The target was the bacterial hydrogenase maturation factor HypA.

Target sequence: MHELSLAQEIAHLVLNVAAQKGAKSVLRIELEIGELSFLSLEQVKFWLKACLEGTIASKAEVILLTVKPVVRCDSCGYEGDIQVEETEVLHFILPVLLCPGCGSDRVEVVQGRDCILRRIEVEV

Starting nanobody, numbered sequentially along the chain: QVQLQESGGGLVQAGGSLRLSCAASGTDRRSNVMGWYRQAPGKEREFVATILYGGDTLYADSVKGRFTISRDNAKNTVYLQMNSLKPEDTAVYYCAVIEIPPGPGGGDQEYWGQGTQVTVSS

Co-folded model of the target and the binder:
Amino acid sequence: MHELSLAQEIAHLVLNVAAQKGAKSVLRIELEIGELSFLSLEQVKFWLKACLEGTIASKAEVILLTVKPVVRCDSCGYEGDIQVEETEVLHFILPVLLCPGCGSDRVEVVQGRDCILRRIEVEV
Amino acid sequence: QVQLQESGGGLVQAGGSLRLSCAASGTDRRSNVMGWYRQAPGKEREFVATILYGGDTLYADSVKGRFTISRDNAKNTVYLQMNSLKPEDTAVYYCAVIEIPPGPGGGDQEYWGQGTQVTVSS
Repeated sequence: MHELSLAQEIAHLVLNVAAQKGAKSVLRIELEIGELSFLSLEQVKFWLKACLEGTIASKAEVILLTVKPVVRCDSCGYEGDIQVEETEVLHFILPVLLCPGCGSDRVEVVQGRDCILRRIEVEV
Repeated sequence: QVQLQESGGGLVQAGGSLRLSCAASGTDRRSNVMGWYRQAPGKEREFVATILYGGDTLYADSVKGRFTISRDNAKNTVYLQMNSLKPEDTAVYYCAVIEIPPGPGGGDQEYWGQGTQVTVSS
């Protein structure tokens, strides 16, 4: 499961950081979730709670913040927002990233693809 | 070792209801993630619903509002109440337990039942 594997990585990172700080417990975990990651926020939160069960972070408040995509066009130099266009092909939806300035598909994602552990709050 | 025993499958007409049960033994009751998956002929196994020891639930979009997962922690048993069944729900339903090791560096262990057939007729 994609969200479970991610949650395991996040849980590992949270617990390592908390241990380095000498934490007694973890109070809050803040994550940034890029819209182009196509992660289910519900699933990420669910699996993170499952991974943290029985740890010093088991009662932590999990805060998820969405991050909108920002692209840079290699063809015309546009840099800014993009509207994700989903194209139905056969039996599934494929997101297509096109430059709003020139229509090129040669765009680089600058922001909004990743899931990032933003910060944790701990009790020492 | 974890052992899973499923029950409650069968044949039902569209619009009907079934309740699946799965008893798990050989596992720590507090740490278990319990759930249901299904596999129709010629398709990949798909997620249906899961529930944490503390009661948090997760559902596939295709079953939200029609299916309800619950668990009895004292009996280490998970249930799936399936209402408003459709022919598209026809599948072998598998009980699953996922044990996630505490702490860093652990891998998860997945345990599966033998499956119970659910057939929804038109």

All structures and outcomes described here were computed, and none was confirmed by experiment.

The first round swapped Leu52 to Arg and Leu58 to Trp in the binder's CDR2, and predicted binding was greatly diminished. Leu52 had rested against the target's Phe46 and Ala50, and Leu58 against Glu42, Gln43 and Phe46 along the same helix. The variant could not be placed with confidence. A charge or a bulky ring may have suited this largely nonpolar patch poorly, but the two effects could not be separated.

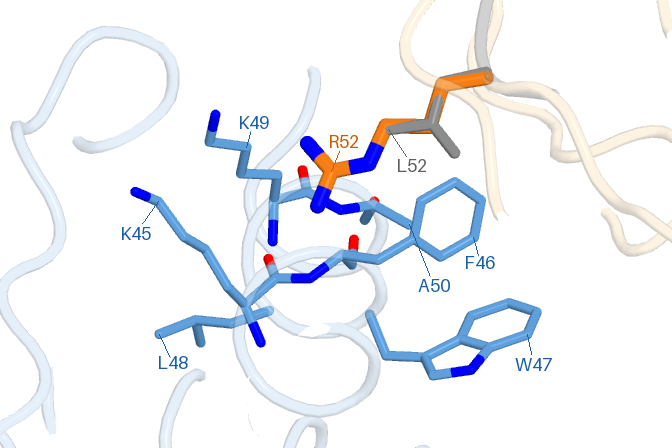
Leu52 to Arg, overlaid on the earlier pose near target Phe46, Lys49 and Ala50, with the old side chain gray, the new one orange and target residues blue. In every panel, a dashed line is a polar contact in that particular model; a bond that most other predictions lack is treated as absent in the text.

Swapping Leu58 to Ile together with Pro104 to Phe, in CDR3, weakened modelled binding severely. Pro104 had lain against the target's His12, so both swaps altered existing contacts. No reliable pose emerged to show which mattered more, and the starting design remained the running best.

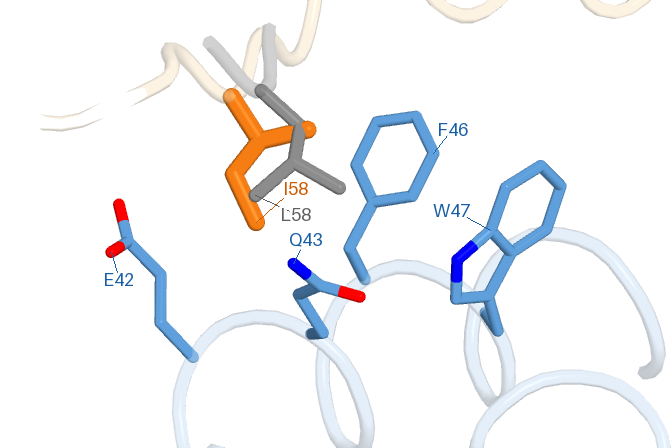
Leu58 to Ile, with target Glu42, Gln43, Phe46 and Trp47.

Leu58 to Tyr, tried alone, was predicted to make a much looser binder. The leucine's fit against target Glu42, Gln43 and Phe46 gave way to an uncertain placement, suggesting that a longer, rigid aromatic side chain could not reproduce its packing.

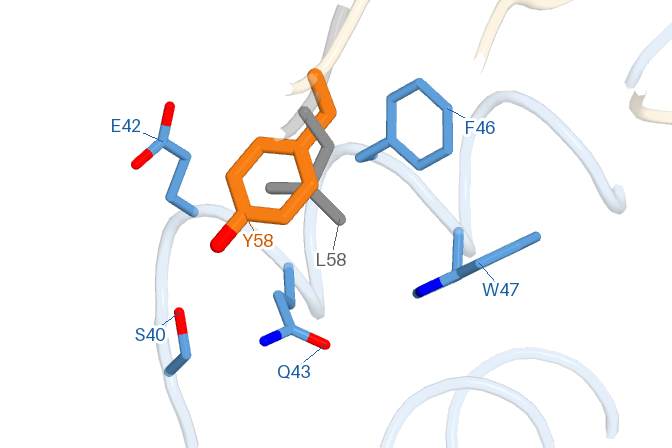
Leu58 to Tyr, with target Glu42, Gln43 and Phe46.

The binder with Glu110 to Asp, in CDR3, underperformed the running best in the prediction. Glu110 had made no consistent contact with HypA, yet shortening it left the binding mode unresolved. The contacts did not explain this loss.

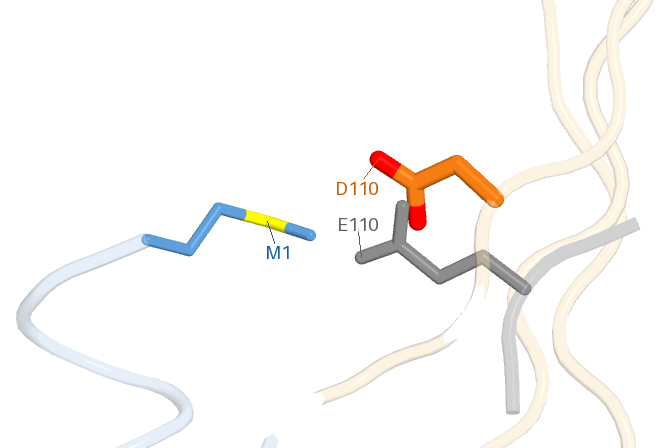
Glu110 to Asp, with target Met1.

In the next round, with Leu52 to Val, computed binding was preserved. Valine still met the target's Phe46 and Ala50, and the binder's Val33 gained a contact with Phe46. A smaller nonpolar residue appeared sufficient, but it brought no advantage and was not kept.

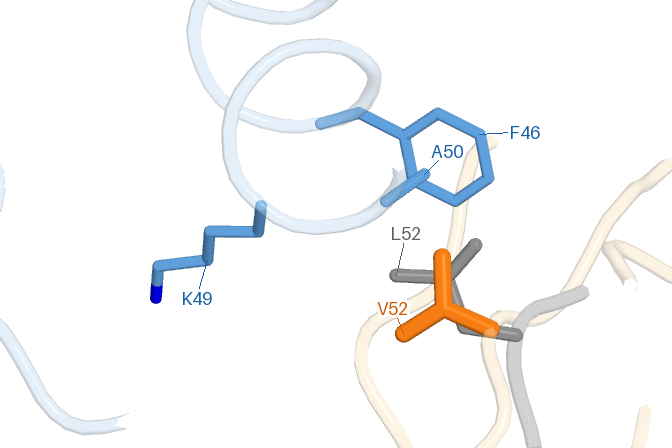
Leu52 to Val, with target Phe46, Lys49 and Ala50.

The effect of Asp108 to Asn, in CDR3, was to strengthen predicted binding. The aspartate had only grazed the target's Gln8, whereas asparagine formed a hydrogen bond with it. An amide is similar in size to a carboxylate, but it is uncharged and can donate hydrogen bonds as well as accept them, which plausibly suited the neutral glutamine. This variant became the running best.

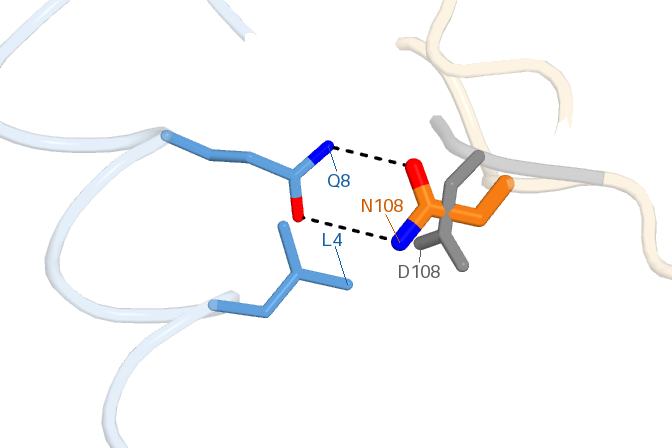
Asp108 to Asn, with target Leu4 and Gln8.

Ser31 to Asn in CDR1, combined with Leu58 to Thr, was expected to give a far looser binder. Ser31 had touched the target's Glu53, and Leu58 the helix around Phe46, but no dependable complex was found after the swaps. Threonine may have been too short and polar to replace leucine, although Asn31 could also have contributed.

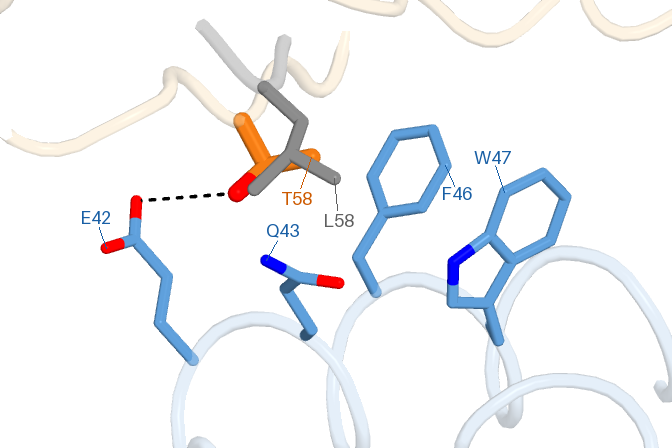
Leu58 to Thr, with target Glu42, Gln43, Phe46 and Trp47.

With Ile98 to Trp, in CDR3, the binder fell far short of the running best in modelled binding. Isoleucine had scarcely reached the target's Trp47, and the much larger indole yielded no convincing pose. In this sequence, at least, the added bulk seemed hard to accommodate.

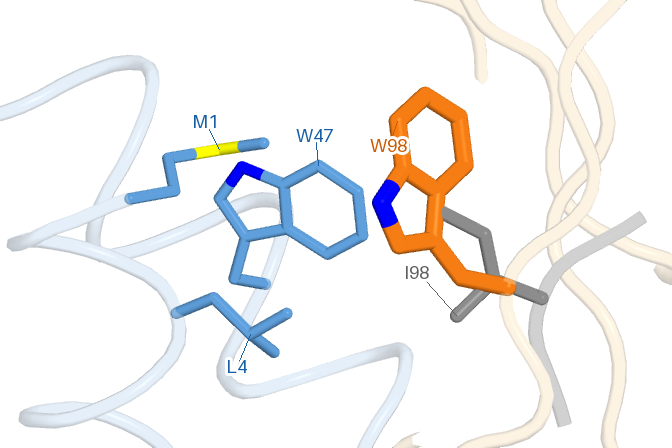
Ile98 to Trp, with target Met1, Leu4 and Trp47.

The following round swapped Ile51 to Gly in CDR2, and predicted binding was maintained. Both residues made only glancing contact with the target's Phe46, so the side chain apparently added little to the interface. Ile51 stayed in place.

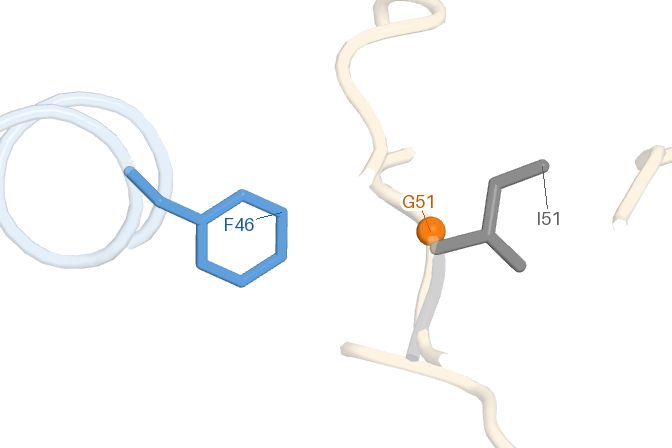
Ile51 to Gly, with target Phe46.

Leu58 to Tyr, now tried in the binder carrying Asn108, sharply weakened computed binding. As before, replacing the leucine that lay against target Glu42, Gln43 and Phe46 left no trustworthy pose. The gain in CDR3 evidently did not compensate.

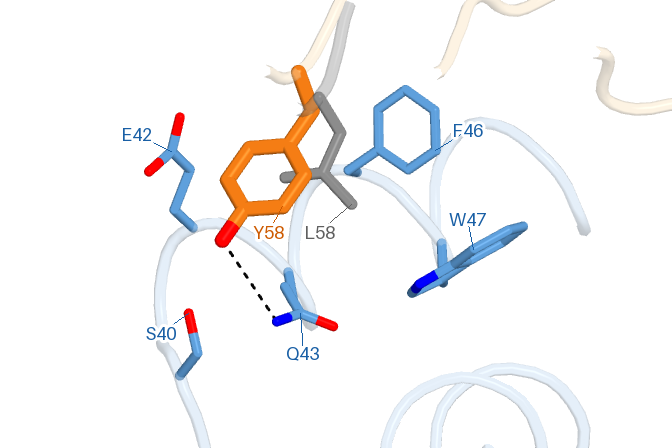
Leu58 to Tyr, with target Ser40, Glu42, Gln43, Phe46 and Trp47.

Pro104 to Ser was predicted to make the binder neither tighter nor looser. The proline's contact with target His12 disappeared and serine merely brushed Gln8, while the binder's Gly103 gained a hydrogen bond from its backbone to that of target Cys51. The loop may have traded one contact for another, and the swap was not retained.

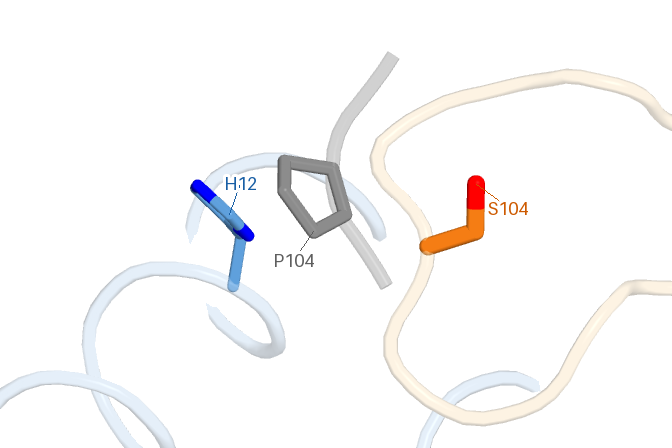
Pro104 to Ser, with target His12.

The binder with Tyr53 to Arg, in CDR2, was predicted to outbind the running best. Tyrosine had hardly engaged the target's Glu53, a loop residue, whereas Arg53 and the neighbouring Gly54 both made backbone hydrogen bonds to it. The binder's Ile100 also gained contact with target Leu4. A positive charge near a glutamate is generally favorable, but no salt bridge appeared, so the benefit may have come from better seating of the loop. Arg53 was carried forward alongside Asn108.

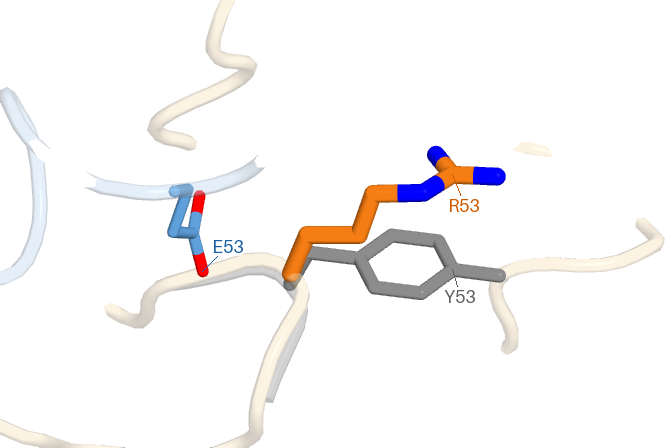
Binder Tyr53 to Arg, with target Glu53.

When Gln109 was swapped to Lys in CDR3, modelled binding was essentially unchanged. Neither residue made a lasting contact with HypA, so the new charge had no evident partner, and the running best stood.

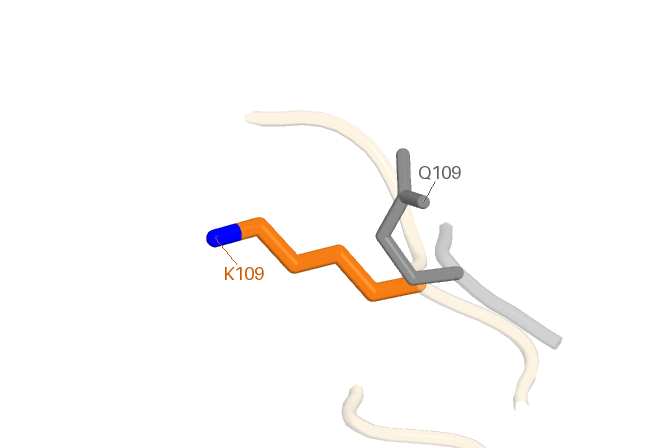
Gln109 to Lys, with no target residue near enough to be drawn.

Together, Leu52 to Thr and Ile98 to Trp strengthened predicted binding. Leu52 had by then been in contact with target Phe46, Lys49, Ala50 and Glu53. Threonine kept the packing against Phe46 and Ala50 and formed a hydrogen bond to Glu53. Trp98 lay against target Met1 and Trp47, where isoleucine had only skimmed Trp47. Elsewhere, the binder's Asn108 gained contact with target Leu4, while its Asp56 lost a salt bridge to target Lys49. Both swaps entered the running best.

The same tryptophan had fared very badly in the binder carrying Leu52 and Tyr53. A smaller residue at position 52 may have let the binder settle so that the indole fitted, but Arg53 had also arrived in the meantime. Since Thr52 was never tried alone, neither swap could be given sole credit.

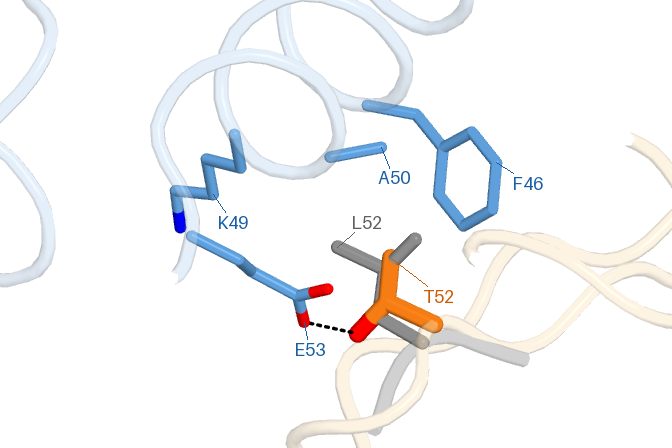
Leu52 to Thr, with target Phe46, Lys49, Ala50 and Glu53.

Thr52 to Ala gave a binder expected to be about as tight as the running best. Alanine still touched the target's Phe46 but lost the Ala50 contact and the hydrogen bond to Glu53. That bond therefore seemed dispensable, and small size may have mattered more than the hydroxyl. Thr52 was retained.

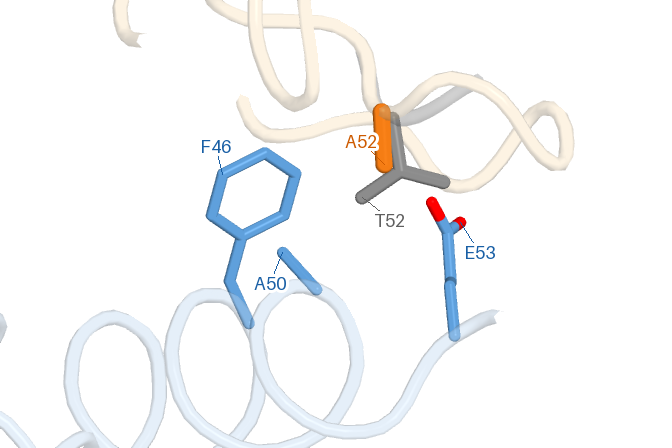
Thr52 to Ala, with target Phe46, Ala50 and Glu53.

The binder with Gly103 to Leu, in CDR3, matched the running best in computed binding. Like glycine, leucine found no stable contact with HypA, so its nonpolar surface apparently went unused, and it was not adopted.

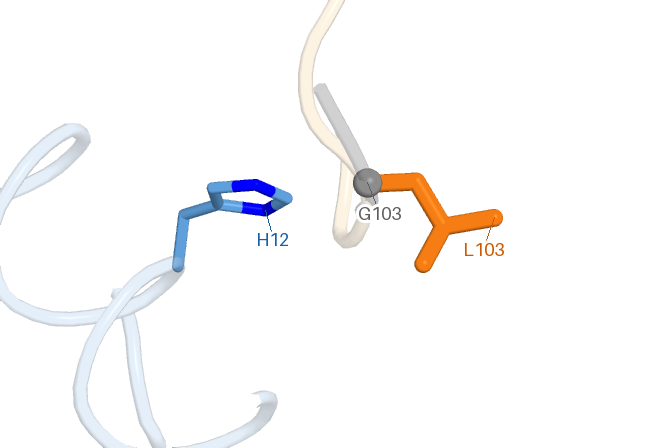
Gly103 to Leu, with target His12.

With Pro104 to Ala, predicted binding was preserved. The contact with target His12 was lost, as was that between the binder's Ile100 and target Gln8, which suggested that neither contributed much. The running best kept its proline.

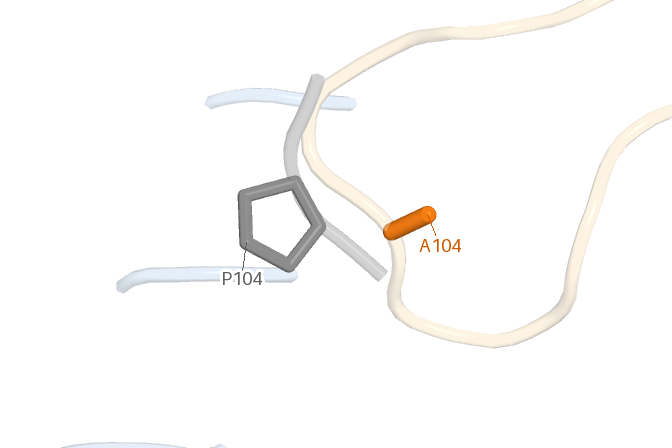
Pro104 to Ala, with the earlier binder overlaid on the new pose and no target residue near enough to be drawn.

Swapping Gly103 to Lys left modelled binding much as it was. Neither residue engaged the target consistently, so a charge seemed no more useful here than a nonpolar side chain, and glycine remained.

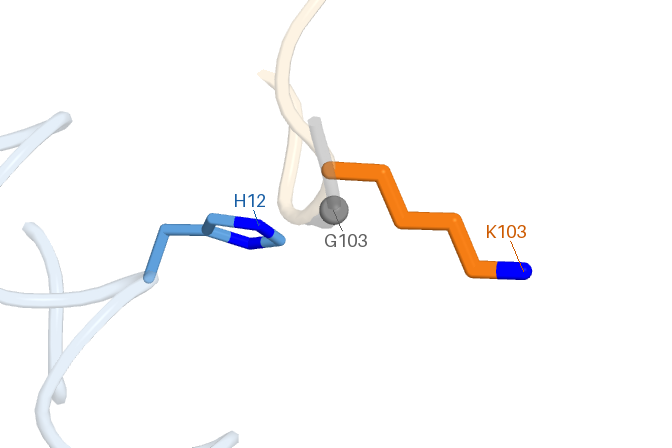
Gly103 to Lys, with target His12.

The best design overall thus carried Leu52 to Thr, Tyr53 to Arg, Ile98 to Trp and Asp108 to Asn. It was predicted to bind far better than the starting nanobody, although its interface was modelled with only moderate confidence.

Final sequence: QVQLQESGGGLVQAGGSLRLSCAASGTDRRSNVMGWYRQAPGKEREFVATITRGGDTLYADSVKGRFTISRDNAKNTVYLQMNSLKPEDTAVYYCAVWEIPPGPGGGNQEYWGQGTQVTVSS

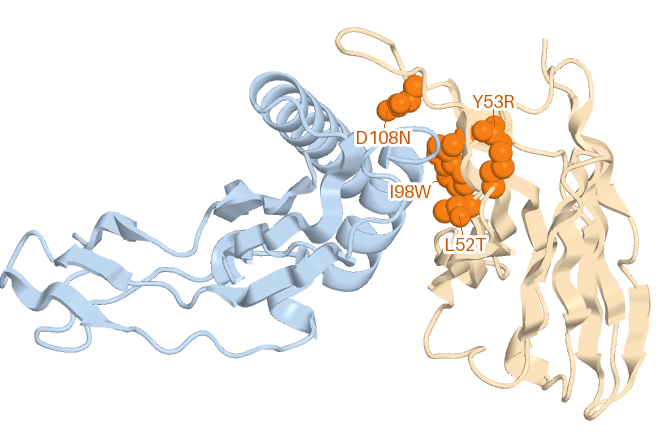
The whole final complex, with the target pale blue, the binder pale orange and the side chains that differ from the start as orange spheres.

Taken together, the predictions favored a binder that covered HypA's nonpolar helical patch at Phe46, Trp47, Ala50 and Cys51 and made hydrogen bonds around it. The binder's Val33, Thr50, Thr52, Leu58, Trp98 and Ile100 supplied the packing, and its framework Lys64 paired with target Glu42, although positions 33, 50, 64 and 100 were never varied. The preferred polar residues were a neutral amide at position 108, facing target Gln8, and arginine at position 53, with backbone hydrogen bonds to target Glu53. Position 52 accepted small side chains, and a large aromatic at position 98 was favored only in the company of Arg53 and a small residue at 52.

The predictions argued most consistently for keeping leucine at binder position 58: tyrosine fared badly on its own, as did tryptophan, isoleucine and threonine in paired swaps. They also disfavored shortening Glu110 to Asp, and gave no support to Arg52 or Phe104, each tried only alongside a change at 58. The single swaps at positions 51, 103, 104 and 109 offered no predicted gain.